Mutational analysis of a nanobody modelled against a PRC-barrel domain-containing protein

The target is a PRC-barrel domain-containing protein with the sequence: MRNHMKTTFGQEILTRKVVDAAGDLLGHLADFSVDMDTGDIVAILVVTESGLDPNELPWPTTDGLLAIPVEEVATIGSVIELSS

The starting nanobody, numbered sequentially along the chain, is: QVQLQESGGGLVQPGGSLRLSCAASGDVSKIYAMGWYRQAPGHQRELVAVKGILGSEDYTESVKGRFTISRDNARKMVYLQMNSLKPEDTAVYYCNADKRVYDGFTRTSYNYWGQGTQVTVSS

Folding the sequences together gives this model.
Amino acid sequence: MRNHMKTTFGQEILTRKVVDAAGDLLGHLADFSVDMDTGDIVAILVVTESGLDPNELPWPTTDGLLAIPVEEVATIGSVIELSS
Amino acid sequence: QVQLQESGGGLVQPGGSLRLSCAASGDVSKIYAMGWYRQAPGHQRELVAVKGILGSEDYTESVKGRFTISRDNARKMVYLQMNSLKPEDTAVYYCNADKRVYDGFTRTSYNYWGQGTQVTVSS
């Protein structure tokens, strides 16, 4: 099971564009939210594309960034694709 | 709660045009997608067109090139321009809004529907 896990460094994917399931641009990856008790990455933090109102989007904000649960990340490639 | 009110339906001859409008009111934040569905007697309700808040559009195949969806996110309005209407387009057209919110870690989608507006295409 471990031999099929694909990993990368977090720094390699910072600034990558984040798109929703329809392929529409949401913003770019700025940071990760980490559970301080477990060390788990629990969310990605996204700077919204200019012209979008974060308050009209479903995800909550932390310090003005969208906090998207890590479970909503479908793929990490040249762009980060959400499952929804 | 979100309330949706359609308008613009009516009777039109084949080849004619109609423009449907839908206004959302109530708790209208976080409406991720708005769209139009239709239902003819004896058939299931089917998607006609949908417009996402980030700009995506999708259309059922039978209306591509003839219908155009547009959305005013600030005013919480969605529109359907229907051109080159055919008898097969006869149906009740329903506005839909997909509101998406987080409650803790769980995302919940709420789908709201209008009462519908009749479109009849008949010679």

All structures and binding outcomes described here come from computation, and none has been measured.

The first mutant, Leu54→Ile/Ser56→Asn, is predicted to bind far worse than the starting nanobody, which serves as the initial template. In the template's CDR2, Leu54 rests against target Asp20, Asp24, Leu26 and Leu52, while Ser56 hydrogen-bonds to target Asp24 through both backbone and side chain. The mutant cannot be placed reliably on the target, and the two mutations cannot be judged separately.

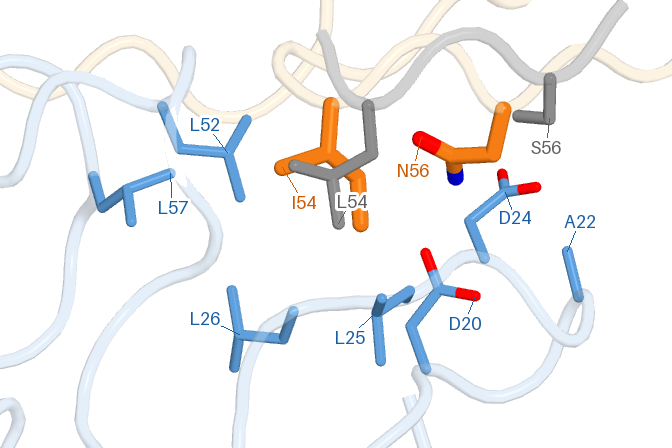
Leu54→Ile/Ser56→Asn near target Asp20, Asp24, Leu26 and Leu52, with old side chains in gray, new ones in orange and target residues in blue. Here and below, any dashes link polar atoms that lie close in one sampled model; the discussion ignores those that don't recur across predictions.

Leu54→Tyr gives a large predicted loss. Again no credible complex emerges. The site formed by the target's leucines and aspartates may suit a compact aliphatic side chain better than a long, rigid ring.

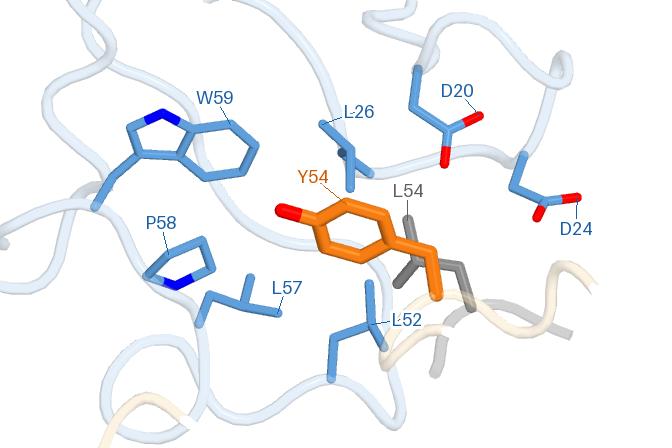
Leu54→Tyr beside target Asp20, Asp24, Leu26 and Leu52.

Gly52→His, also in CDR2, is predicted to be beneficial. Glycine makes no stable contact, whereas histidine reaches target Ala22, perhaps filling unused space. Other contacts shift: binder Ile53 gains target Leu57 and binder Phe105 gains target Ala43, while binder Leu54 loses target Asp20 and binder Arg100 loses target Pro58. The benefit may therefore involve a wider adjustment of the pose. This mutant becomes the template.

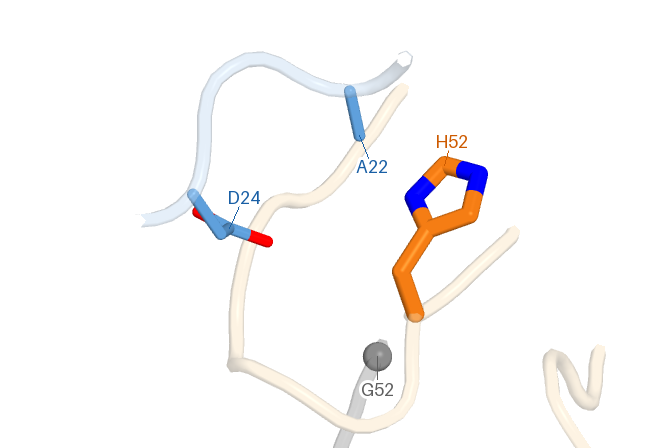
Gly52→His with target Ala22 and Asp24.

Ser56→His/Phe105→Arg underperforms in silico. His56 keeps the backbone hydrogen bond to target Asp24 and meets target Ala22, but lacks the serine's side-chain bond. In CDR3, Phe105 covers target Val42, Ala43, Ala67 and Pro69; arginine retains the valine and proline and trades the alanines for a salt bridge to target Glu71. Binder Tyr102 also loses its hydrogen bond to target Trp59. The new contacts apparently do not repay these losses.

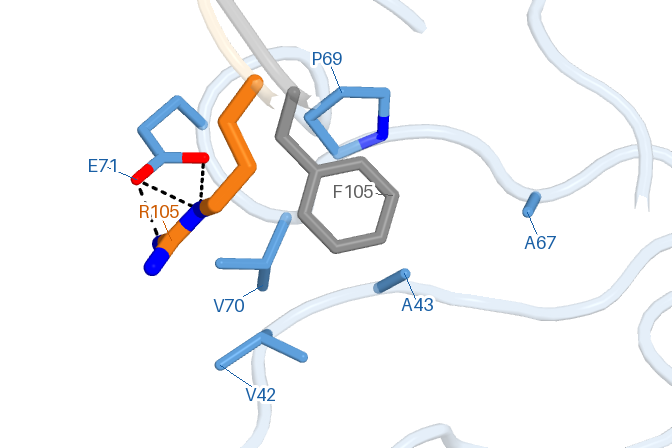
Phe105→Arg among target Val42, Ala43, Ala67, Pro69 and Glu71.

The CDR3 mutation Arg107→Gln is predicted to be strongly deleterious. Arginine forms a salt bridge with target Glu72 and a hydrogen bond to the backbone of target Ser84. The shorter, uncharged glutamine only grazes them, and binder Tyr32 loses contact with target Trp59. In this template, the loss plausibly reflects polar contacts that go unreplaced.

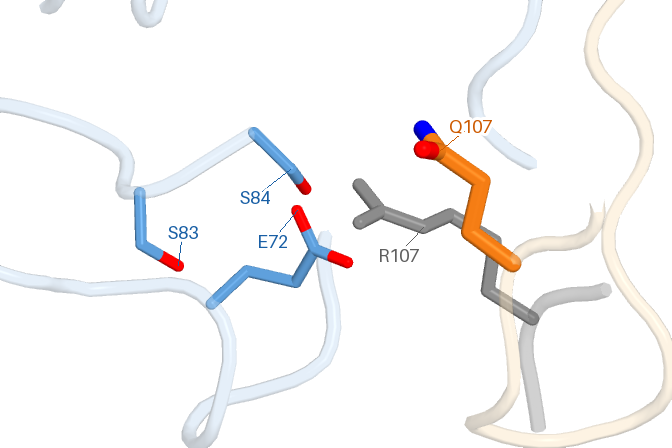
Arg107→Gln near target Glu72 and Ser84.

Gly104→Ala/Arg107→Asn is predicted to be roughly neutral. Gly104 only brushes target Pro60, and alanine finds no lasting partner. Asn107 gives up the salt bridge but lies against target Pro58 and hydrogen-bonds to target Ser84, which may compensate. A positive charge at position 107 thus appears dispensable in some settings. The template is unchanged.

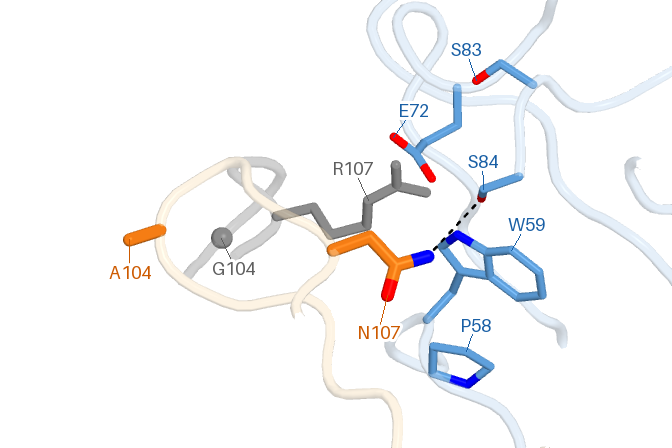
Gly104→Ala/Arg107→Asn with target Pro58, Glu72 and Ser84.

With Leu54→Ile alone, the nanobody is predicted to bind far worse. The leucine's contacts with target Asp24, Leu26 and Leu52 give way to an uncertain placement of the whole binder. Since these side chains are isomers, shape is the likely issue: isoleucine branches next to the backbone and may fit the site less well.

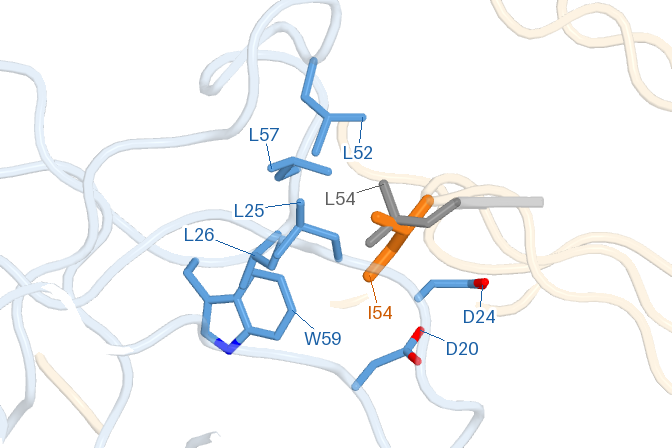
Leu54→Ile near target Asp24, Leu26 and Leu52.

A large predicted loss follows Leu54→His/Tyr102→Asn, for which no dependable binding mode is found. The pair replaces the CDR2 leucine with a polar ring and removes a CDR3 tyrosine that contacts target Pro58, Trp59, Pro60, Pro69 and Glu72, with hydrogen bonds to the tryptophan and glutamate. Either change could be responsible.

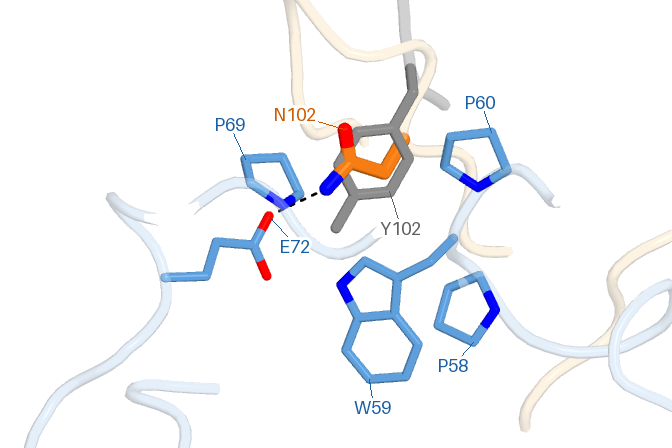
Tyr102→Asn beside target Pro58, Trp59, Pro60, Pro69 and Glu72.

Tyr102→Met/Phe105→Arg outperforms the template in silico. Methionine forgoes the tyrosine's hydrogen bonds but keeps nonpolar contact with target Trp59 and Pro69. Arg105 lies along target Val42 and Pro69, forms the salt bridge to target Glu71 and hydrogen-bonds to the Val42 backbone. That last bond is absent when Arg105 accompanies His56 and Tyr102, so flexible methionine may let the arginine settle better, although neither mutation is isolated here. Both are carried forward in the new template.

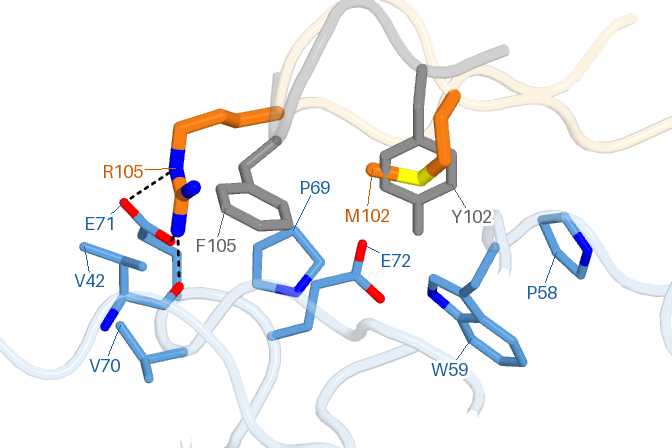
Tyr102→Met/Phe105→Arg with target Val42, Trp59, Pro69 and Glu71.

Leu54→Glu is predicted to be very harmful. The model finds no convincing arrangement to replace the leucine's fit against target Asp24, Leu26 and Leu52. A carboxylate here would probably be repelled by target Asp20 and Asp24 while serving the leucines poorly.

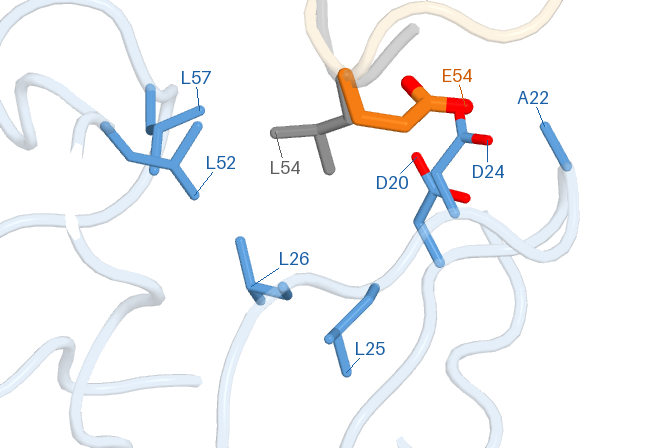
Leu54→Glu, laid onto the template's pose, near target Asp20, Asp24, Leu26 and Leu52.

Gly55→Asn/Ser56→Ala underperforms by a wide margin in silico. Gly55 makes only marginal contact with target Asp24, and asparagine makes none that persists. Ala56 preserves the backbone bond to that aspartate but has no hydroxyl for the side-chain bond, and binder Tyr32 leaves target Trp59. The CDR2 turn may also need glycine's conformational freedom, though this pair cannot establish that.

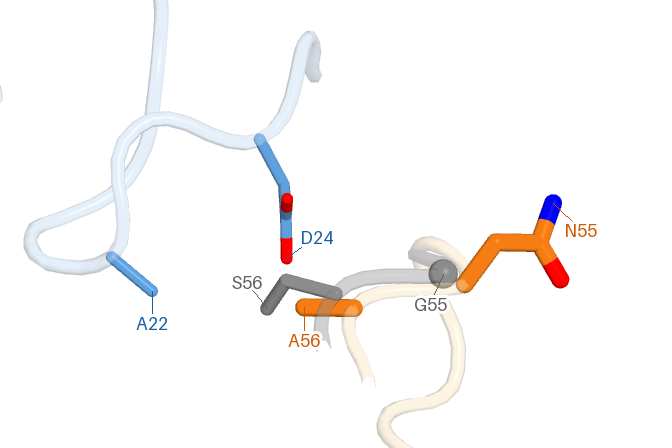
Gly55→Asn/Ser56→Ala next to target Ala22 and Asp24.

For Ile53→Arg/Val101→Ala, the predicted loss is large. Binder position 101 scarcely reaches target Pro58 with either side chain. Ile53 lies against target Glu56, whereas Arg53 contacts target Leu57, hydrogen-bonds to the backbone of target Ser84 and forms a salt bridge with target Asp20. Meanwhile, Tyr32 in CDR1 loses its hydrogen bond to that aspartate and its contacts with target Pro58 and Trp59. The arginine seems to displace the tyrosine, so an added salt bridge need not be a net benefit.

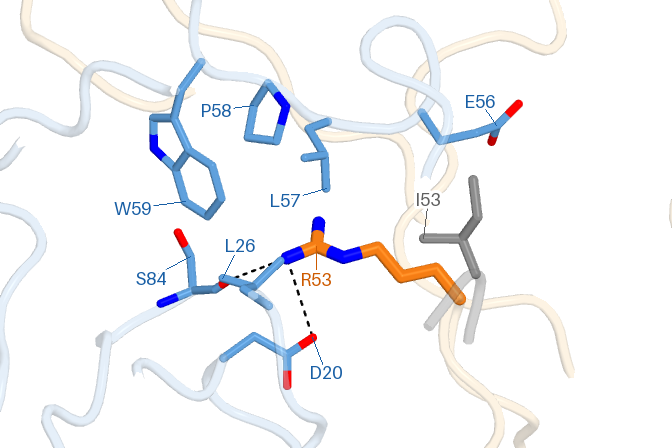
Ile53→Arg among target Asp20, Glu56, Leu57 and Ser84.

His52→Tyr/Leu54→Ile is predicted to bind worse. In this template His52 only skims target Ala22 and Asp24, and tyrosine holds no stable contact. Ile54 keeps target Asp24 and Leu52 but misses target Leu26, and binder Ser56 loses its backbone bond to Asp24. This agrees with a poorer fit for isoleucine, though the contacts do not explain why the loss is milder than in the earlier Ile54 mutants.

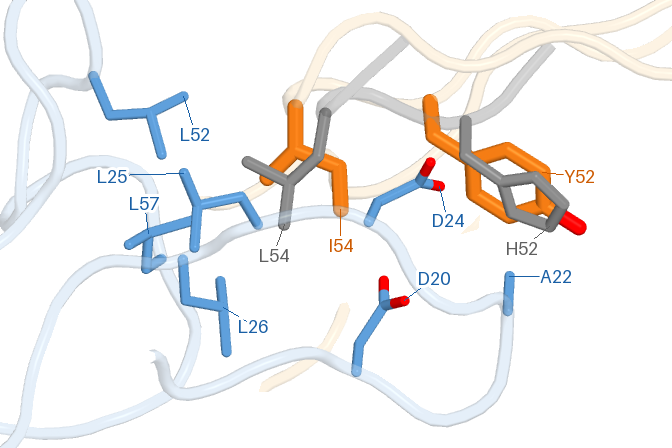
His52→Tyr/Leu54→Ile with target Ala22, Asp24, Leu26 and Leu52.

Leu54→Trp/Arg107→Leu is predicted to be strongly deleterious. Tryptophan retains the leucine's partners and adds target Leu57, so its contacts show no obvious defect. Leu107 lies against target Pro58 and Trp59 but cannot reproduce the arginine's salt bridge to target Glu72 or hydrogen bond to target Ser84. Those missing bonds, strain from the bulky tryptophan, or both could account for the result.

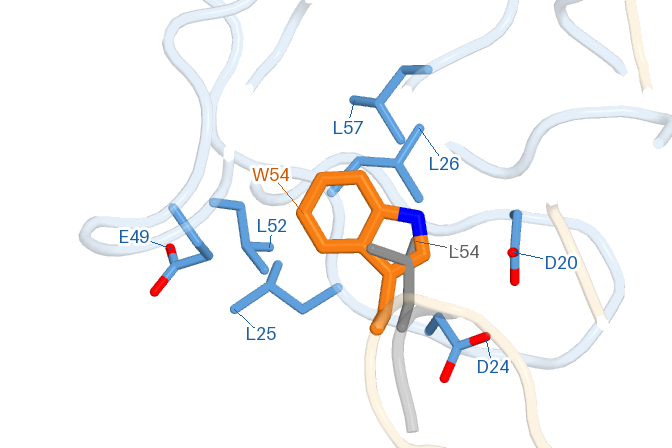
Leu54→Trp near target Asp24, Leu26, Leu52 and Leu57.

The single mutation Met102→Ser brings a large predicted loss. Serine still touches target Trp59 and gains a backbone-to-backbone hydrogen bond with target Pro58, but no longer reaches target Pro69. Binder Arg105 also loses its contacts with target Val42 and Pro69. A sizeable, largely nonpolar residue at position 102 appears both to cover this patch and to support the arginine.

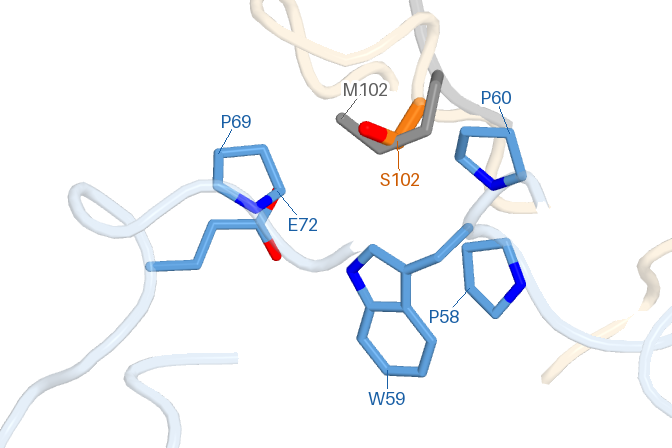
Met102→Ser beside target Pro58, Trp59 and Pro69.

Lys30→Arg/Arg105→Phe falls far below the template in silico. In CDR1, Lys30 hydrogen-bonds to the backbone of target Asn55 and Leu57; arginine keeps the Leu57 bond but merely touches Asn55. Phe105 retains only target Pro69, losing the contacts with target Val42 and the salt bridge to target Glu71. Both positions give up polar interactions, and their shares of the loss are unresolved.

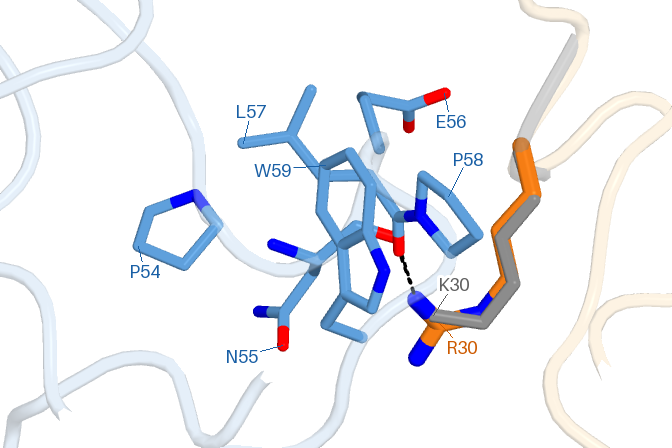
Lys30→Arg with target Asn55, Glu56 and Leu57.

Ser56→His/Arg107→Gln is predicted to be helpful and becomes the template. His56 again exchanges the serine's side-chain bond for contact with target Ala22 while keeping the backbone bond to target Asp24, and binder Leu54 regains target Asp20. Gln107 loses the salt bridge but stays against target Pro58 and hydrogen-bonds to target Glu72 and Ser84, which it hardly reaches in the earlier single mutant. Each mutation has previously appeared in a predicted loss, so their value seems to depend on context, possibly the presence of Met102 and Arg105.

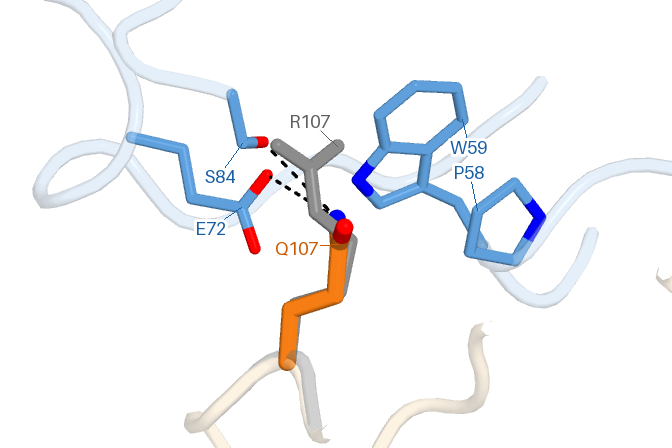
Arg107→Gln with target Pro58, Glu72 and Ser84.

This mutant is the best overall. It carries Gly52→His/Ser56→His/Tyr102→Met/Phe105→Arg/Arg107→Gln, has a confidently modelled interface and is predicted to bind far better than the starting nanobody.

Its sequence is: QVQLQESGGGLVQPGGSLRLSCAASGDVSKIYAMGWYRQAPGHQRELVAVKHILGHEDYTESVKGRFTISRDNARKMVYLQMNSLKPEDTAVYYCNADKRVMDGRTQTSYNYWGQGTQVTVSS

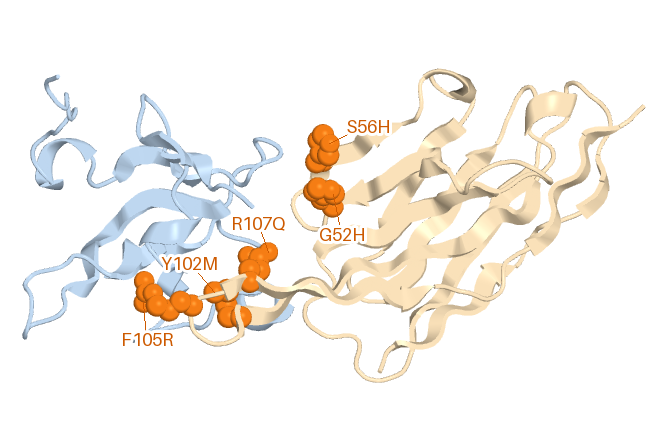
The final complex, with the target in pale blue, the binder in pale orange and side chains that differ from the start as orange spheres.

Against this target, the predictions favor a CDR2 with leucine at position 54, set against target Asp20, Asp24, Leu26 and Leu52, and a backbone hydrogen bond from position 56 to target Asp24. Histidine is preferred to glycine at position 52, although its direct contact is not consistently seen. The best model also keeps binder Lys30 bonded to the backbone of target Asn55 and Leu57, binder Tyr32 bridging target Asp20, Pro58 and Trp59, and binder Ile53 and framework Lys76 engaging target Glu56. In CDR3, the favored combination is methionine at 102 over target Trp59, Pro60 and Pro69, arginine at 105 reaching target Val42 and Glu71, and a polar residue at 107 that can hydrogen-bond to target Ser84 and, in the best design, Glu72.

The predictions disfavor every replacement tried for binder Leu54, a small polar residue at position 102, and changes that pull binder Tyr32 away from its partners. They support His56, Arg105 and Gln107 only in particular combinations, so these residues are best evaluated together.